Side-chain changes in a nanobody against a bacterial thioredoxin-like protein

The target was a thioredoxin-like fold domain-containing protein from bacteria.

Target sequence: MMQVKILSTPACGECAKAKKLLEEIKPQYPELVVEEVDMATPEGQEIISKYMIMSSPGVIINGELFSTGALDKQKLIEKLDNLK

Starting nanobody (VHH), numbered sequentially along the chain: QVQLVESGGGLVQAGGSLRLSCAVSGRTLSTGNVGWFRQAPGKEREFVATIDWSLGVTLYADSVKGRFTISRDTAKNMVFLQMNSLKIEDTALYYCAVDTIPEFRFAVEPEEYDYWGQGTQVTVSS

Folding the sequences together gives this model.
């Protein structure tokens, strides 16, 4: 199971890059499920509070905080490969 | 260039409420954080809550979650801290601070904030 939540804001360049990266790798990970959550919504605010997310995007994998800010492709792939 | 004036402090019984205000002047804010910090006697200044000026998203210290609410009024250039269910350990000098970083990120360390007010005293009695 590979459940990824990406916590984002509308005018966020790193968020756009992260979403593009997740779409690019999706074919290599058929179990990958990606949900985008807007930081300004009540759900987004709860996630910020729970994980103390300090910058955008926030990336949560299987209920654990994976990264904030720029999403690193190699680290993401290593994480997902370990979940196979 | 940025001036901050806190108000709304005072003496309140435990379990009571107070609303602090922070008037920001000298510059129109467009990005960055406006936050509240507090300092009790003999302790270091600690983070309470912050709000991103542009997006209105907020972050709270664990010790105040569910009891305190930070908000902003962009038209009046003001930030507020609604403090409910006050405890004796909330007694402190409360500071408003501004971080003018051009990108979204929360700032929770005092050294990340460029401008500070003089503080308003909150005293919670039993």
């Amino acid at each position: 199971m590979m459940q990824v939540k990406i916590l984002s804001t509308p005018a966020c360049g790193e968020c756009a890059k992260a979403k593009k990266l997740l779409e690019e790798i999706k074919p290599q990970y058929p179990e990958l499920v990606v949900e985008e959550v807007d930081m300004a919504t009540p759900e987004g605010q709860e996630i910020i509070s729970k994980y103390m997310i300090m910058s955008s995007p926030g990336v949560i994998i299987n209920g654990e905080l994976f990264s904030t800010g720029a999403l690193d492709k190699q680290k993401l792939i290593e994480k997902l490969d370990n979940l196979k | 260039q940025v001036q901050l004036v806190e108000s709304g402090g005072g003496l309140v019984q435990a379990g009571g409420s107070l609303r602090l205000s922070c008037a920001v002047s000298g510059r129109t804010l467009s990005t960055g954080n406006v936050g509240w910090f507090r300092q009790a006697p003999g302790k270091e200044r600690e983070f309470v809550a912050t709000i991103d000026w542009s997006l209105g998203v907020t972050l709270y210290a664990d010790s105040v979650k569910g009891r305190f609410t930070i908000s902003r009024d962009t038209a009046k250039n003001m930030v507020f801290l609604q403090m409910n269910s006050l405890k004796i350990e909330d007694t402190a000098l409360y500071y408003c601070a501004v971080d003018t970083i051009p990108e979204f990120r929360f700032a929770v360390e005092p050294e990340e904030y460029d401008y500070w007010g003089q503080g308003t005293q909150v005293t919670v009695s039993s």

All structures and effects on binding described here came from computation rather than measurement.

1. The first trial made the change p.Phe104Tyr in the binder's CDR3, where Phe104 lay against target Met39, Ser55 and Ser56. The variant was predicted to bind worse than the starting design and was set aside. It could not be placed reliably on the target. Tyrosine adds only a hydroxyl, so the site may have lacked room or a hydrogen-bond partner at the ring's tip.

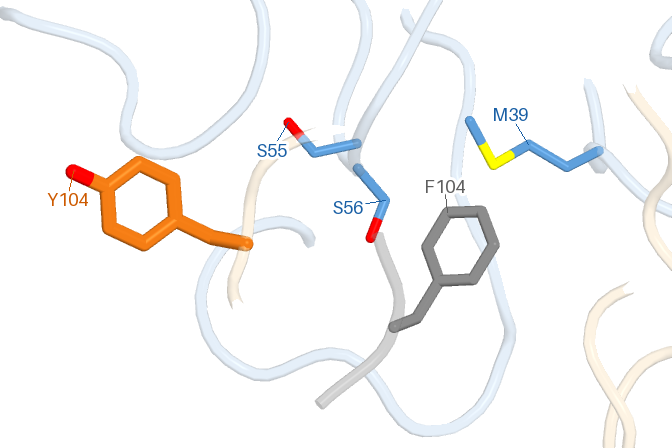
The change p.Phe104Tyr, overlaid on the earlier pose, with the old side chain in gray, the new in orange, and target Met39, Ser55 and Ser56 in blue. Throughout, dashed lines are the polar contacts of just the one model drawn; the text follows the consensus of the predictions, so the two can differ.

2. In CDR2, p.Thr58Ile replaced a threonine that hydrogen-bonded to target Gln45 through both backbone and side chain. This design was predicted to bind better and became the best design so far. Ile58 kept only the backbone bond. The hydroxyl thus appeared dispensable, although the contacts did not explain why a nonpolar side chain was favored.

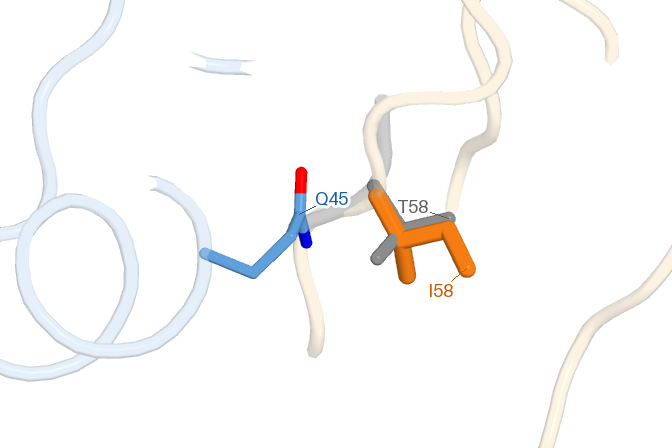
The change p.Thr58Ile beside target Gln45.

3. With Ile58 in place, p.Phe104Tyr again altered the binder ring that met target Met39, Ser55 and Ser56. The design was predicted to bind far worse than the best design so far, and Phe104 stayed. No dependable binding mode emerged, suggesting that the CDR2 change had not made the extra hydroxyl easier to accommodate.

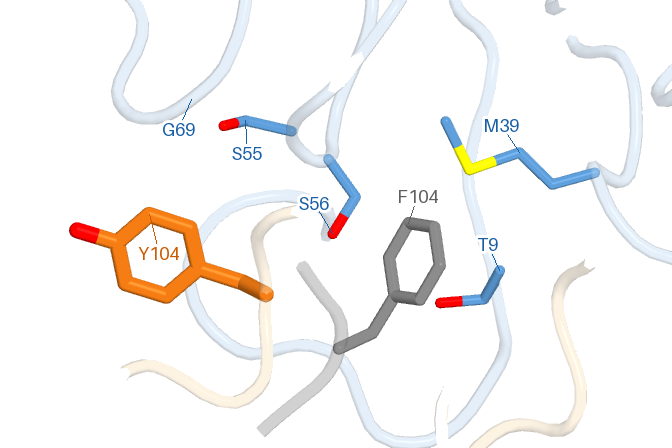
The change p.Phe104Tyr with target Thr9, Met39, Ser55, Ser56 and Gly69.

4. The change p.Arg105Gln replaced a CDR3 arginine that only grazed target Met54. Predicted binding was far worse, and the change was dropped. The modelled complex was uncertain, and so light a contact hardly accounted for the loss. Arginine's charge or reach may have supported the loop between binder Phe104 and Phe106, which both rested on the target.

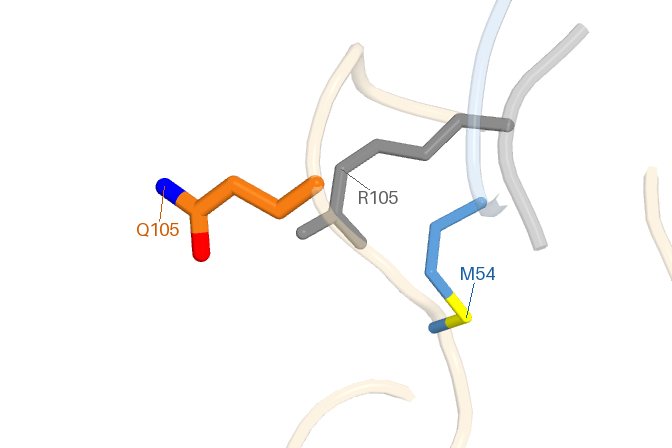
The change p.Arg105Gln, overlaid on the earlier pose, near target Met54.

5. This trial combined p.Ile58Leu and p.Leu59Gly in CDR2. The Ile58 backbone bonded to target Gln45, while Leu59 leaned on target Met52 and Met54. The pair was predicted to bind far worse, and neither was kept. The nanobody's position became unclear. Glycine probably removed hydrophobic contact with the methionines and loosened the backbone, but its effect could not be separated from that of Leu58.

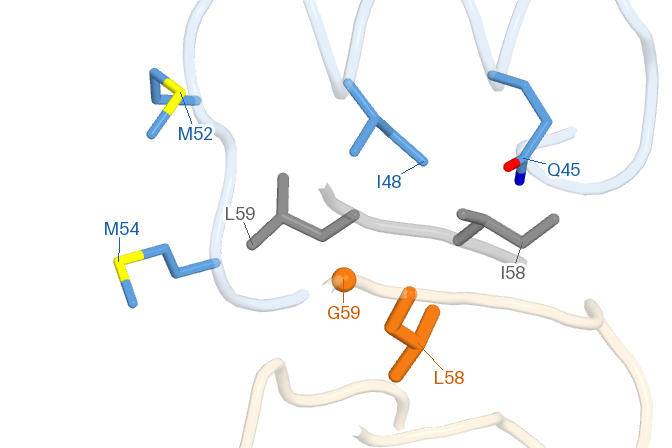
The changes p.Ile58Leu and p.Leu59Gly with target Gln45, Ile48, Met52 and Met54.

6. Next, p.Leu59Ile was paired with p.Phe104Met. Binder Leu59 touched target Met52 and Met54, and binder Phe104 touched target Met39, Ser55 and Ser56. The variant was predicted to bind far worse and was discarded. Its contacts could not be assigned with confidence. Both new residues were hydrophobic, so shape may have mattered, whether through earlier branching at position 59, loss of the flat ring at 104, or both.

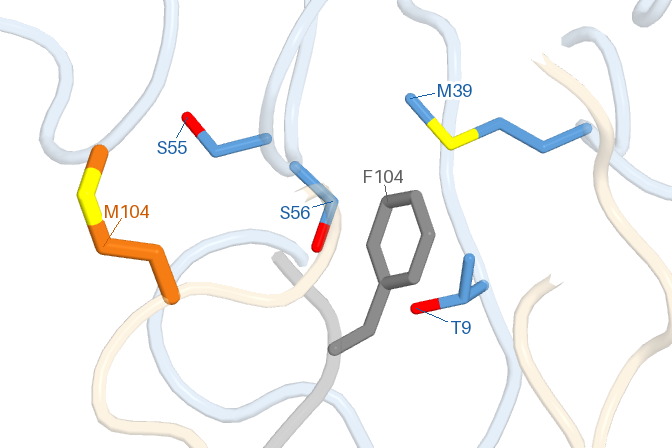
The change p.Phe104Met, overlaid on the earlier pose, with target Thr9, Met39, Ser55 and Ser56.

7. Within CDR3, p.Phe104Tyr was made together with p.Val108Glu. Phe104 sat against target Met39, Ser55 and Ser56, and Val108 against target Met54. Far worse binding was predicted, leaving the best design so far unchanged. No reliable arrangement was found. A carboxylate would plausibly be a poor neighbor for methionine, but Tyr104 alone had already been costly, so the glutamate's share was unknown.

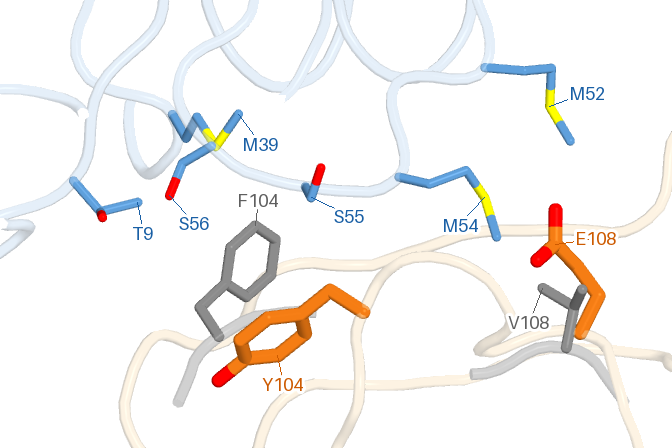
The changes p.Phe104Tyr and p.Val108Glu, overlaid on the earlier pose, with target Thr9, Met39, Met52, Met54, Ser55 and Ser56.

8. The change p.Val57Leu lengthened a CDR2 side chain in contact with target Met39 and Ala40. The resulting nanobody was predicted to bind better, and Leu57 was carried forward with Ile58. Leucine met the same target residues. Its extra carbon and more distant branch point probably let it fit this nonpolar patch more closely.

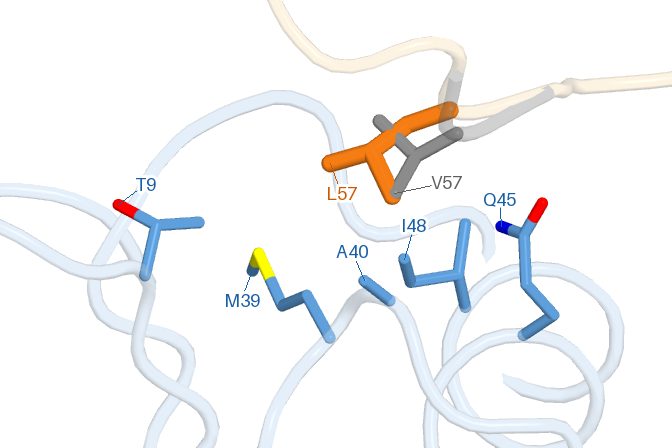
The change p.Val57Leu with target Thr9, Met39, Ala40, Gln45 and Ile48.

9. The changes p.Gly56Val and p.Ile58Val were made together in CDR2. Gly56 had no persistent target contact, and Ile58 made the backbone bond to target Gln45. This combination was predicted to bind far worse and was not retained. The complex was poorly defined. Glycine permits backbone angles that valine resists, so the loop may have been distorted, although shortening residue 58 could also have contributed.

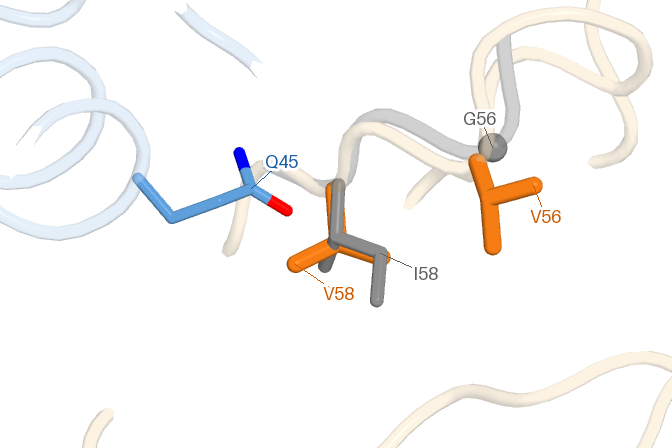
The changes p.Gly56Val and p.Ile58Val, overlaid on the earlier pose, near target Gln45.

10. In the same loop, p.Leu55Ile accompanied p.Gly56Asp. Leu55 rested on target Thr9, whereas Gly56 had no lasting partner on the target. Binding was predicted to be far worse, and both original residues stayed. The variant had no trustworthy placement. A need for glycine at position 56 would fit both this trial and the last, but neither tested that position alone.

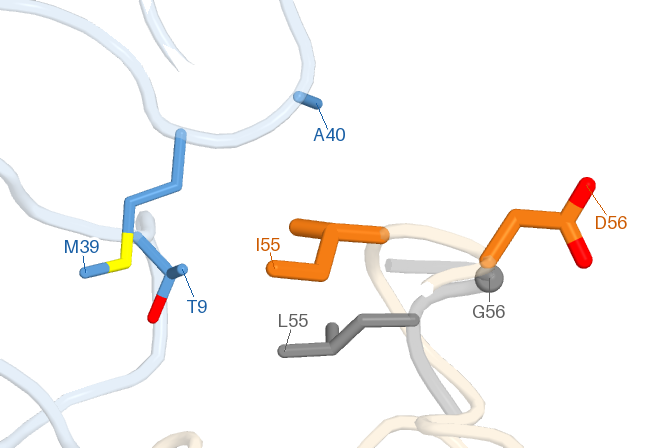
The changes p.Leu55Ile and p.Gly56Asp with target Thr9, Met39 and Ala40.

11. The change p.Leu59Ile was then tried alone, at the binder leucine that contacted target Met52 and Met54. The design was predicted to bind far worse, so Leu59 was retained. Its new contacts were uncertain. Because the two residues are isomers, the result pointed to shape: a branch next to the backbone may have crowded neighboring residues or reached the methionines less well.

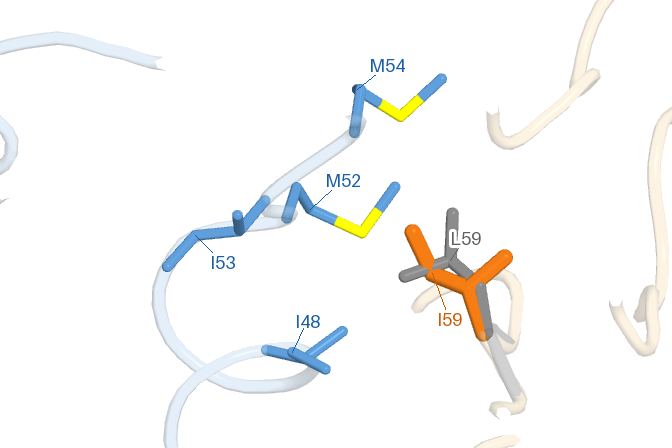
The change p.Leu59Ile, overlaid on the earlier pose, with target Ile48, Met52, Ile53 and Met54.

12. This trial joined p.Leu29Ser in CDR1 with p.Leu57Ile in CDR2. Leu29 made no consistent target contact, while Leu57 lay on target Met39 and Ala40. The variant was predicted to bind worse and was set aside. Ile57 kept the same partners and Ser29 gained none, so the contacts offered no explanation. Isoleucine may have shared valine's less suitable branching, or serine may have weakened the internal packing of CDR1.

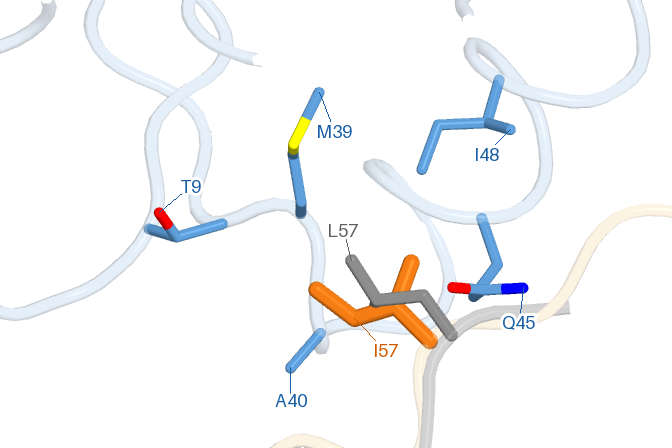
The change p.Leu57Ile with target Thr9, Met39, Ala40, Gln45 and Ile48.

13. Adjacent CDR3 residues were enlarged by p.Ala107Leu and p.Val108Ile. Ala107 did not steadily engage the target, and Val108 touched target Met54. Better binding was predicted, and both changes entered the best design so far. Ile108 stayed on Met54, Leu107 found no regular partner, and binder Leu59 lost its contact with Met54. The larger Ile108 may have covered the methionine more fully, but the gain could not be assigned to either change.

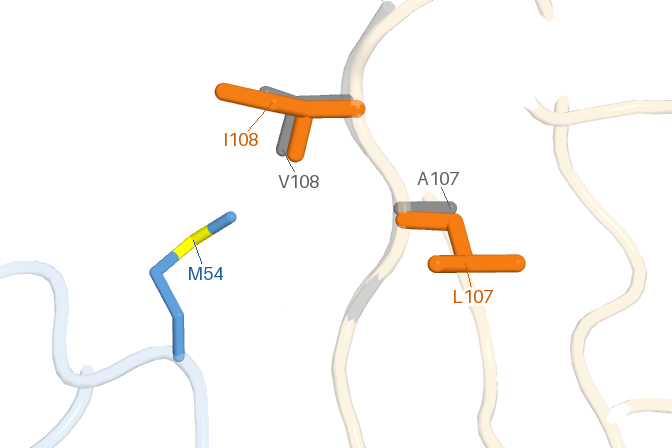
The changes p.Ala107Leu and p.Val108Ile near target Met54.

14. The changes p.Asp52Trp in CDR2 and p.Thr100Glu in CDR3 replaced residues without stable target contacts. Together they gave a design that was predicted to bind better, and both were carried forward. Neither new residue settled against the target, but binder Phe104 now also reached target Met54. An indirect adjustment of the loops was therefore plausible, with the contribution of each change unresolved.

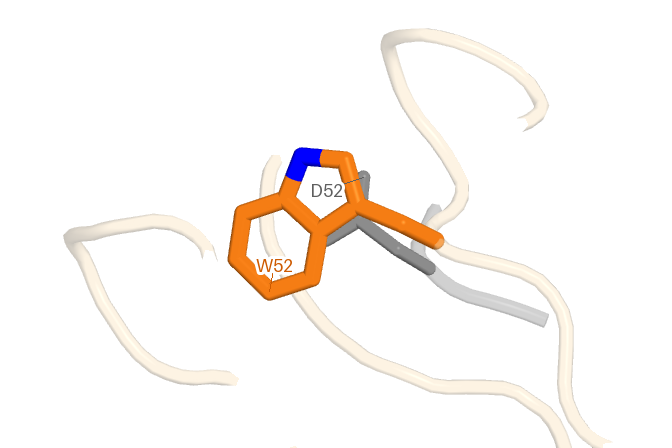
The change p.Asp52Trp, with no target residue near enough to be drawn.

15. With p.Leu57Phe, an aromatic ring replaced the binder leucine lying against target Met39 and Ala40. The nanobody was predicted to bind far worse, and Leu57 remained. Phe57 still touched both residues, but binder Leu55 no longer met target Thr9. The ring was probably too bulky for a site that suited leucine and displaced the neighboring part of CDR2.

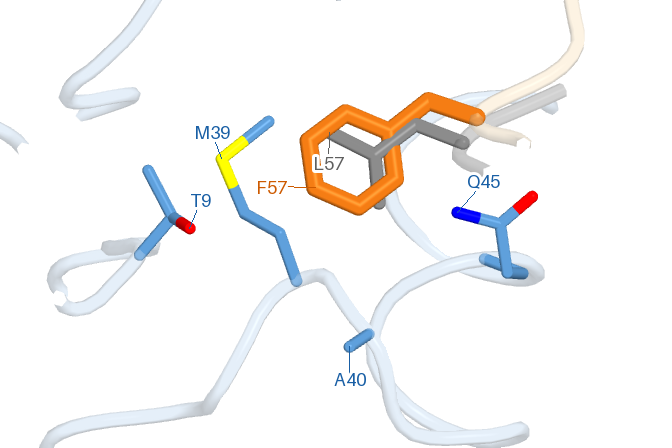
The change p.Leu57Phe with target Thr9, Met39, Ala40 and Gln45.

16. The change p.Arg105Ile replaced the CDR3 arginine, which by then brushed target Met54 and Ser55. This variant was predicted to bind far worse and was dropped. No well-defined complex was obtained. Since neither polar glutamine nor nonpolar isoleucine could stand in, arginine's positive charge or length probably mattered in a way that its faint contacts did not reveal.

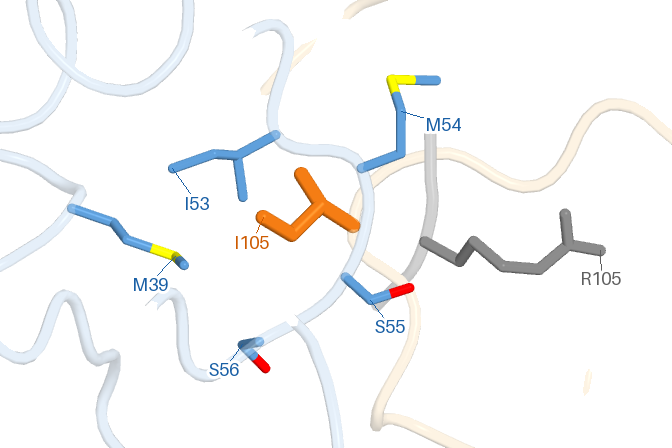
The change p.Arg105Ile with target Met39, Ile53, Met54, Ser55 and Ser56.

17. The change p.Phe104Tyr was made in the best design so far, where Phe104 contacted target Met39, Met54, Ser55 and Ser56. It was predicted to bind far worse, and phenylalanine was kept. Once more the binding mode was uncertain. The hydroxyl had been disfavored in every background tried, consistent with a snug site unable to accept a polar ring tip.

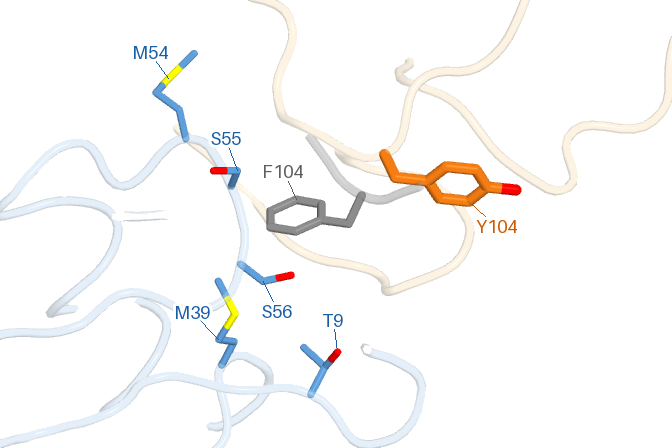
The change p.Phe104Tyr with target Thr9, Met39, Met54, Ser55 and Ser56.

The best design overall came from trial 14 and carried p.Asp52Trp, p.Val57Leu, p.Thr58Ile, p.Thr100Glu, p.Ala107Leu and p.Val108Ile. It was predicted to bind far better than the starting nanobody, and its interface was modelled with confidence.

Final sequence: QVQLVESGGGLVQAGGSLRLSCAVSGRTLSTGNVGWFRQAPGKEREFVATIWWSLGLILYADSVKGRFTISRDTAKNMVFLQMNSLKIEDTALYYCAVDEIPEFRFLIEPEEYDYWGQGTQVTVSS

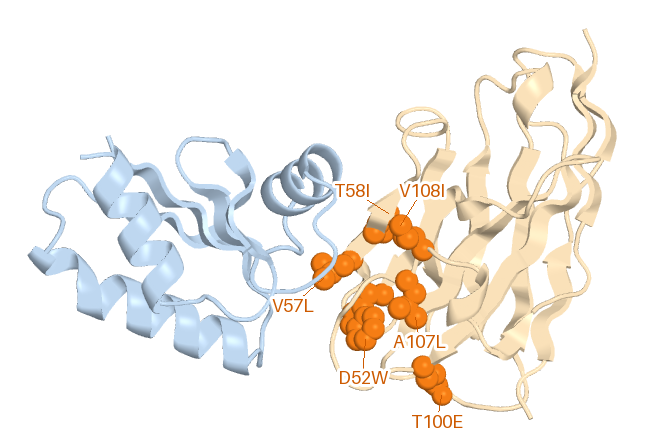
The whole final complex, with the target in pale blue, the binder in pale orange, and side chains that differ from the start as orange spheres.

Overall, the predictions favored closely fitted hydrophobic side chains against the target's methionine-rich loops. In CDR3, binder Phe104 contacted target Met39, Met54, Ser55 and Ser56, and binder Ile108 also met Met54. Binder Phe106 rested on target Ile48 and Met54 and formed a backbone-to-backbone hydrogen bond with the latter. In CDR2, Leu55 lay against target Thr9 and Pro10, Leu57 against target Met39 and Ala40, and Leu59 against target Met52. Further hydrogen bonds linked the binder's Ile58 backbone to target Gln45, and its framework Lys65 to target Ser49. Phe106 and Lys65 were never varied, so their roles were inferred from the structure alone.

The clearest predicted preferences in the binder were phenylalanine over tyrosine at 104, leucine over valine or phenylalanine at 57, isoleucine over threonine at 58, and leucine over isoleucine at 59. Leu107 with Ile108, and Trp52 with Glu100, were tested and favored only as pairs. The predictions argued against a ring hydroxyl at 104, aromatic bulk at 57, branching next to the backbone at 59, and replacing Arg105 or, less certainly, Gly56, even though those last residues had little contact with the target.